# Refining a minibinder against peptide deformylase

The target was bacterial peptide deformylase, the enzyme that removes the formyl group from newly made proteins.

Target sequence: MPVAELMRLGIVRTIVRWGAPILHNRAVSVTDFGPELQQLLADMFASNAAAHGAGLAAQQVGVDLAVFVYDCPDENWTRRTGVICNPRITLPEGSDRRLVTWDEGCLSLPGANIELARPDTATCTGQDQYGEPITITAGGVLGRCLQHETDHINGMVFGDRLPARRRKELQRAADRSAHQYPDDWPVSQIR

Starting minibinder, 65 residues: MTEEEFEEIKEKLFKKYPKYKEAFRQLAMGREDELVKLLKEGTEEEKEEAFEIYKEMKDALQRKF

Here is the predicted structure of the unmutated complex.
Amino acid sequence: MPVAELMRLGIVRTIVRWGAPILHNRAVSVTDFGPELQQLLADMFASNAAAHGAGLAAQQVGVDLAVFVYDCPDENWTRRTGVICNPRITLPEGSDRRLVTWDEGCLSLPGANIELARPDTATCTGQDQYGEPITITAGGVLGRCLQHETDHINGMVFGDRLPARRRKELQRAADRSAHQYPDDWPVSQIR
Amino acid sequence: MTEEEFEEIKEKLFKKYPKYKEAFRQLAMGREDELVKLLKEGTEEEKEEAFEIYKEMKDALQRKF
């Protein structure tokens, strides 16, 4: 199913919160690219849009599959939208390694963000929604998205990359905003 | 904000401030060096322009994953 159709045909799902076990296990590889995956992807795009997200992993909607969607600008301010199944990431090394510090947030910890340094570019390989091989190299928001979402696929949240003091600070910020996010957010939203 | 709303803000600022192309390029990579230089060392007009860019783009660039 083309991305344009996926973006129109889904229903919004509850986004799973930090603490849920599904966010801390490596996701199961995608091997079936049939109608069930297409419906899941449509719902992931709808959920990401409702949450005003730049990307979303299947684990964040309670499905233990190695797939994420993205919808955000790249390093040229070009909007990029798509699907990556079974992602594997390669990051710059040695003299090519450059870190950028940016406020980062997670839809599974809504209302909180904190600075995190990450490499300025990433290359991600995997399959599209048809099971065809893809390779994406990007910087900017998309470059950070590829790294953040691949972390989810590997059972990590970005808090795992912070020292304990900074993780506690992040959690306190999320606690202060918790009243703005119903338990089934973004299905329900306070307006 | 929606991605569509961000596109509108981006296009407006690019049209209004073509002379700040390097600042926008840096922002795309998460860098603020050019804007900070303008805010510290610019003319009063340049400082006001840099502040507008920073204010409008800051919220538009805070994305969640």

The site on the target spanned strands bearing Trp77 and Trp102, helical residues including Val141, Arg144 and His148, and loops around Ala54, Glu75 and Gly105. The starting binder, which served as the first lead, met it with helices 1, 2 and 4 and a C-terminal tail. Every structure and binding outcome here was predicted, and none was measured.

## 1. Gln26→Glu, Arg31→Gln, Val36→Ala

Against the starting design, this mutant likely tied on predicted binding and was not kept. Gln31 removed a positive charge near the target's Arg98, while positions 26 and 36 made no stable target contact. Any relief from repulsion may have been offset by helix 1 losing contacts with the target's Trp77 and Arg79.

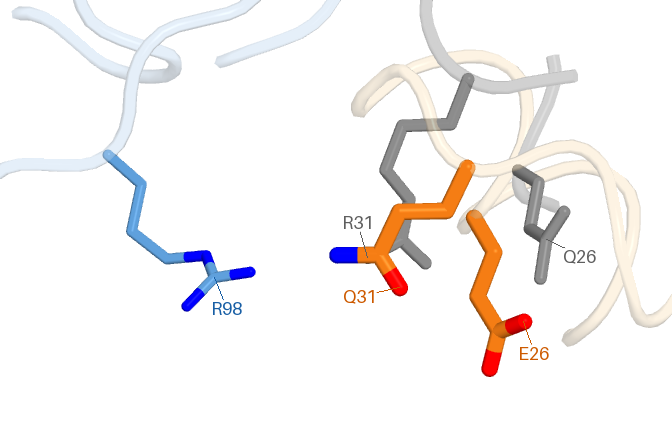
Arg31→Gln and Gln26→Glu are shown with old side chains in gray, new ones in orange and the target's Arg98 in blue. In every panel, a dashed line is a polar contact in that particular model; the description keeps to bonds found in a majority of the models.

## 2. Arg63→Leu, Lys64→Thr

Carrying these tail mutations, the binder was predicted to attach far less firmly. Arg63 had rested against the target's Ala54, Pro73 and Val141, whereas Leu63 lay against Trp102, Val141 and Arg144. Thr64 preserved the lysine's contacts, which casts suspicion on position 63, although neither mutation was tested alone.

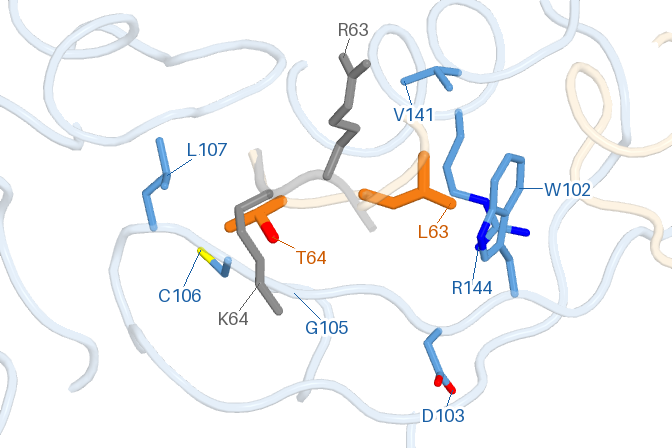
Lys64→Thr and Arg63→Leu are shown with the target's Trp102, Gly105, Leu107 and Arg144.

## 3. Ala28→Leu, Phe65→Met

This mutant was predicted to be strongly affinity-lowering. Leu28, in helix 2, added contact with the target's Asn76, but the terminal Met65 lost contact with Ala54 and backbone hydrogen bonds to Leu107 and His148. A flexible methionine may seat the tail less well than an aromatic ring, though Leu28 could share the blame.

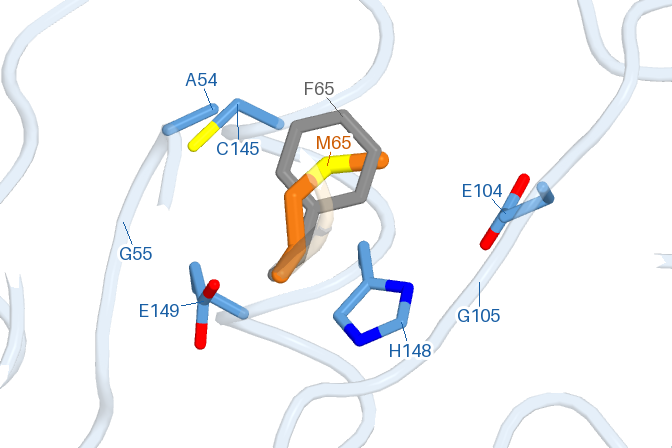
Phe65→Met is shown with the target's Ala54, Glu104, Cys145 and His148.

## 4. Glu4→Pro, Leu27→Glu, Arg31→Lys

With these mutations introduced, the computed verdict for binding was no real change, so the current lead stayed. Pro4 gave up a salt bridge to the target's Arg79, Glu27 left Trp77, and Lys31 kept a positive charge near Arg98. New contacts, including the binder's Ala60 against the target's Pro73, may have compensated.

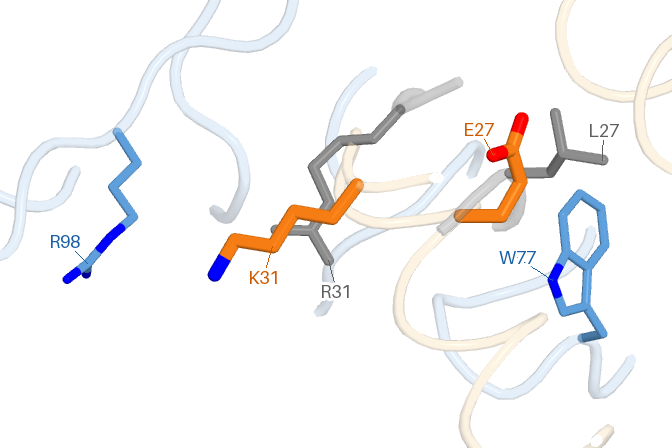
Arg31→Lys and Leu27→Glu are shown with the target's Trp77 and Arg98.

## 5. Phe24→Tyr, Arg63→Leu

When this pair was modeled, the complex was greatly destabilized. Phe24's backbone had hydrogen-bonded to the target's Trp77, and Arg63 had touched Ala54, Pro73 and Val141. The mutant could not be placed reliably, leaving no new contacts to interpret, but Leu63 had now featured in two large losses.

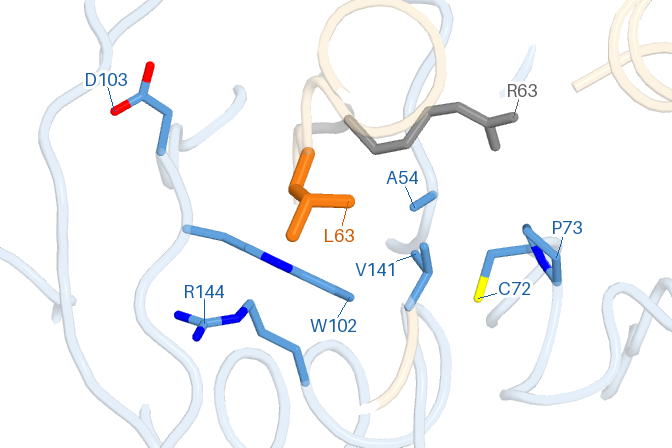
Arg63→Leu is shown with the target's Ala54, Pro73, Trp102 and Val141.

## 6. Phe14→Arg, Phe24→Arg

Against the current lead, this mutant likely lost heavily on predicted binding. Both phenylalanines had engaged the target's Trp77, Phe24 through its backbone, and neither arginine held a contact. Exchanging hydrophobic rings for charges may also have disturbed the packing of helices 1 and 2.

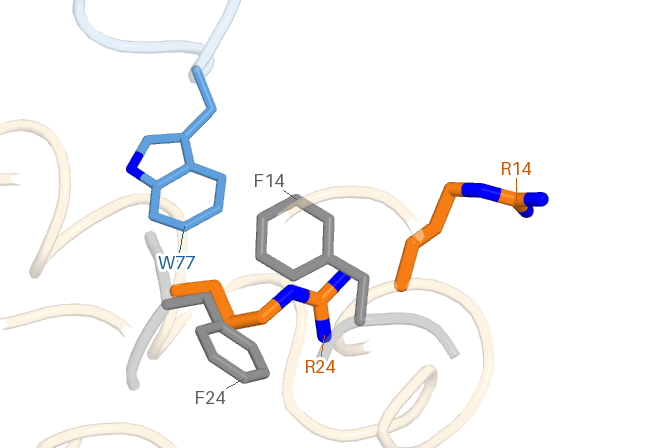
Phe24→Arg and Phe14→Arg are shown with the target's Trp77.

## 7. Asp59→Glu, Lys64→Pro

Carrying these mutations, the binder was expected to attach more firmly, and it became the current lead. Pro64 retained the backbone hydrogen bond to the target's Ala54 and the contacts with Gly105 and Leu107, and added Cys106. Thr64 had reached Cys106 too, so proline's restriction of the backbone, which could preshape the tail, is the more plausible explanation. Position 59 stayed off the target, though a contribution cannot be excluded.

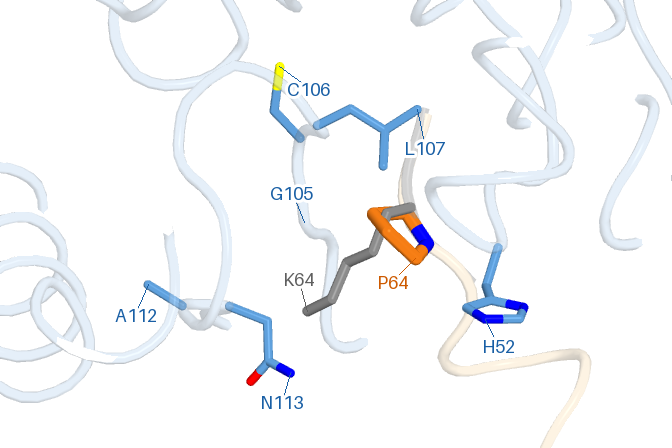
Lys64→Pro is shown with the target's Gly105, Cys106 and Leu107.

## 8. Leu27→Met, Arg31→Gln

This mutant was computed to lower affinity sharply. Met27 left the target's Trp77 and only grazed Trp102, while Gln31 lost touch with Arg98. Similar losses had been tolerated in mutants 1 and 4, so the contacts do not explain so large a drop.

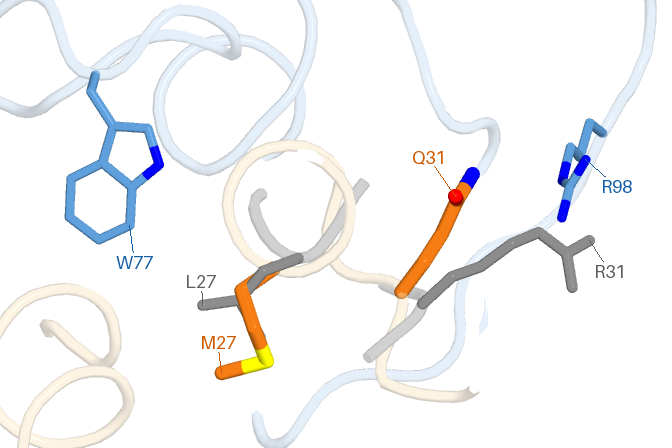
Leu27→Met and Arg31→Gln are shown with the target's Trp77 and Arg98.

## 9. Gly30→Lys, Leu61→Pro

With this pair introduced, the predicted verdict for binding was severe impairment. Leu61 had nestled against the target's Trp77 and Trp102, Gly30 had brushed Val100 and Trp102, and no trustworthy arrangement emerged for the mutant. Proline may have distorted helix 4, or the binder's loop may have needed glycine's flexibility.

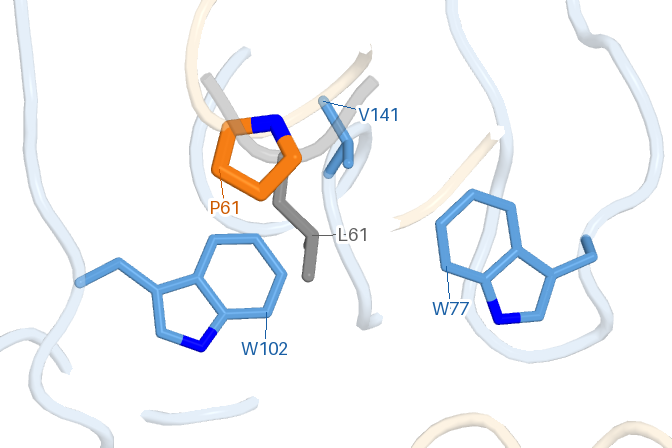
Leu61→Pro is shown with the target's Trp77, Trp102 and Val141.

## 10. Leu61→Phe, Phe65→Tyr

When these mutations were modeled, the complex became much less stable. Both residues kept their target partners, and only the binder's Leu27 slipped off the target's Trp77, so the contacts explain little. The larger rings, or the cost of burying tyrosine's hydroxyl, may have spoiled a snug fit.

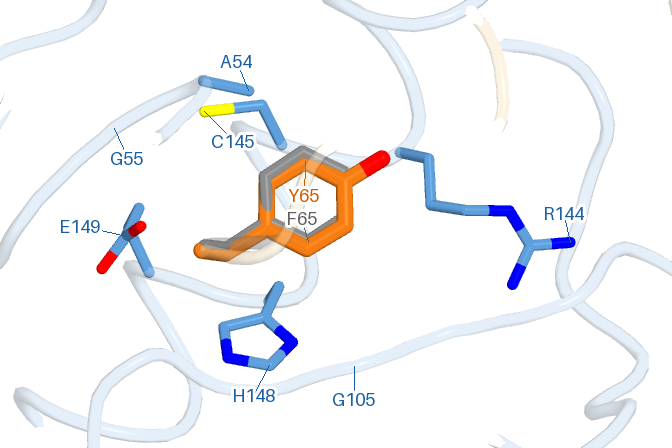
Phe65→Tyr is shown with the target's Ala54, Cys145, His148 and Glu149.

## 11. Ile53→Leu, Tyr54→Leu

Against the current lead, this mutant likely won on predicted binding, and both mutations were carried forward. Neither position held a target contact before or after, but the binder's Ala60 newly met the target's Pro73. The benefit was probably indirect, perhaps because leucine favors helices and helped settle helix 4.

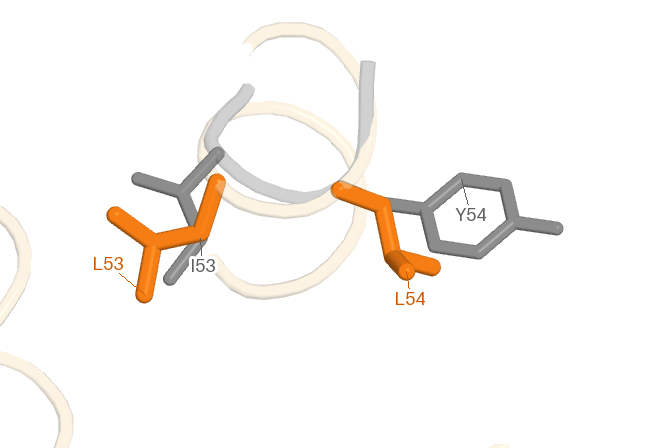
Ile53→Leu and Tyr54→Leu are shown, with no target residue near enough to draw.

## 12. Ala28→Gln, Arg31→Asn, Leu61→Phe

With these mutations, the binder was predicted to hold far less firmly. Gln28 gained hydrogen bonds with the target's Glu75 and Trp102, Asn31 left Arg98, and Phe61 moved off Trp77 toward Gly140 and Val141. The binder's Phe24 also lost its hydrogen bond to Trp77. Added bulk may have dislodged the binder from this tryptophan, outweighing the new bonds.

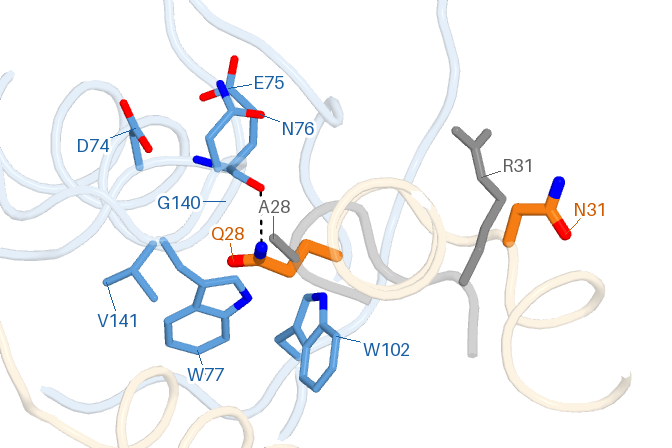
Ala28→Gln and Arg31→Asn are shown with the target's Glu75, Trp77, Trp102 and Gly140.

## 13. Ala60→Leu, Pro64→Tyr

The prediction classed this mutant as strongly affinity-lowering. Leu60 lost contact with the target's Pro73. Tyr64 turned toward Cys72, Pro73 and Val141, abandoning the target's Gly105–Leu107 loop and the backbone bond to Ala54. That rearrangement fits the idea that proline had held the tail in shape.

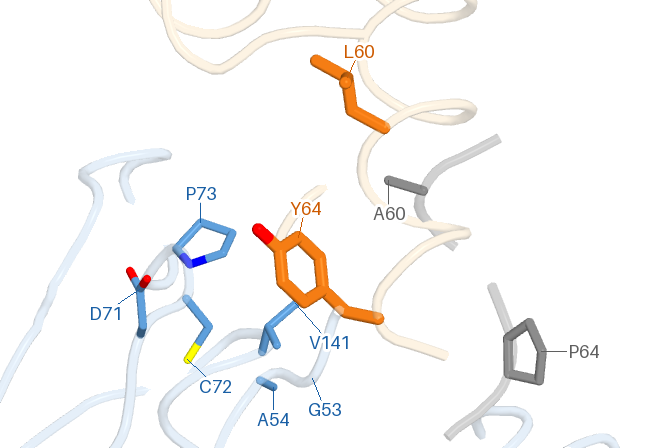
Pro64→Tyr and Ala60→Leu are shown with the target's Ala54, Cys72, Pro73 and Val141, the old binder overlaid on the new pose.

## 14. Met29→Gln, Glu56→Tyr

For this pair, the computed verdict for binding was little change, and the current lead stood. Met29 had leaned on the target's Glu75, Asp120 and Gly139, whereas Gln29's amide hydrogen-bonded to the backbones of Asp120 and Gly140. Position 56 remained out of contact. The new bonds may only have repaid the cost of stripping water from the amide.

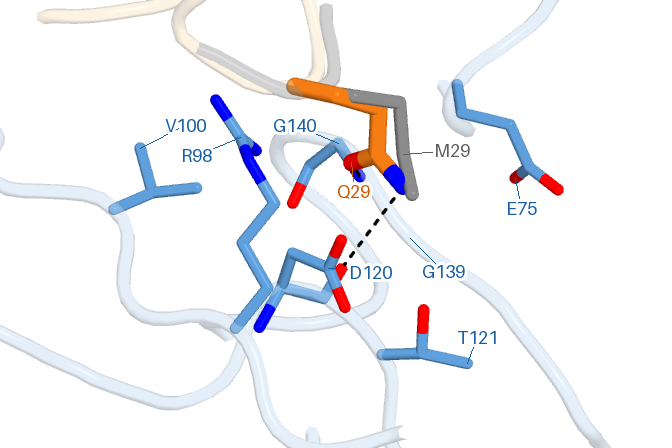
Met29→Gln is shown with the target's Glu75, Asp120, Gly139 and Gly140.

## 15. Phe14→Tyr, Met29→Gln, Glu56→Tyr

When these mutations were modeled together, the complex was stabilized, and the mutant became the current lead. Gln29 again bonded to the target's backbone at Asp120 and Gly140. Comparison with mutant 14 singles out Tyr14 as the deciding addition in this background. It had no lasting target contact, so it may have acted through the binder's own fold.

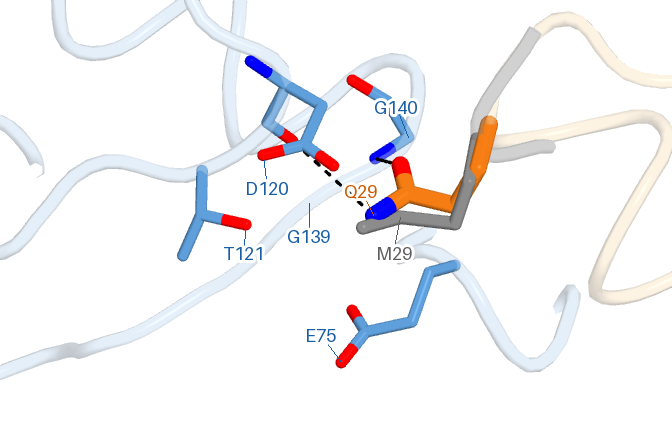
Met29→Gln is shown with the target's Glu75, Asp120, Thr121 and Gly140.

## 16. Leu27→Val, Ala28→Leu

Against the current lead, this mutant likely lost on predicted binding. Val27 gave up faint contacts with the target's tryptophans, and Leu28 extended to Trp102 and Gly140. Meanwhile, the binder's Gln29 lost its hydrogen bonds, suggesting that its larger neighbor crowded it out.

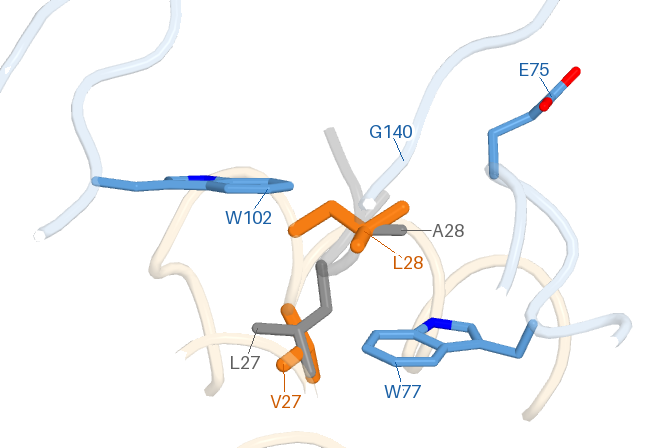
Ala28→Leu and Leu27→Val are shown with the target's Glu75, Trp77, Trp102 and Gly140.

## What this target wants from a binder

Mutant 15 was the best design, predicted to bind far better than the start. It carried Phe14→Tyr, Met29→Gln, Ile53→Leu, Tyr54→Leu, Glu56→Tyr, Asp59→Glu and Lys64→Pro.

Final sequence: MTEEEFEEIKEKLYKKYPKYKEAFRQLAQGREDELVKLLKEGTEEEKEEAFELLKYMKEALQRPF

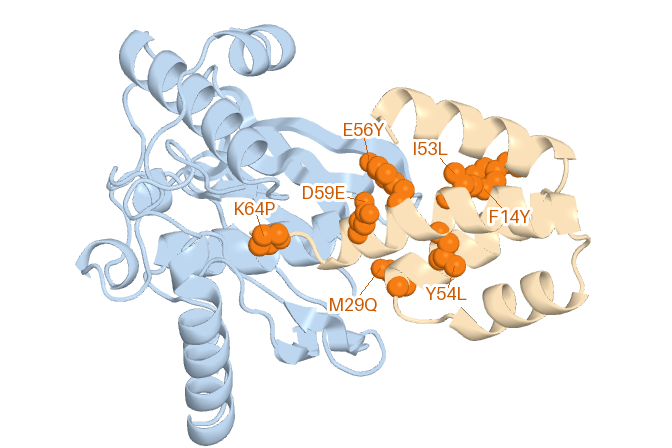
The final complex is shown with the target in pale blue, the binder in pale orange and side chains that differ from the start as orange spheres.

The predictions favored a tail hydrogen-bonded to the target's backbone at Ala54, Gly105 and Leu107, with a rigid proline at binder position 64 and phenylalanine at 65 lying against the target's Cys145 and His148. Around the target's Trp77, they favored a small Ala28 and an aliphatic Leu61, supported by Met57 and by hydrogen bonds from Lys10 and Phe24's backbone. A polar Gln29 was favored in company with Tyr14 and Tyr56, and the paired leucines at 53 and 54 helped without direct contact.

The changes to avoid, each seen only alongside other mutations, were bulk at 28, proline or phenylalanine at 61, leucine at 63, tyrosine at 64, arginine at 14, and the replacements tried for Phe24 and Phe65. No mutant that removed Arg31's charge improved predicted binding, despite its closeness to the target's Arg98.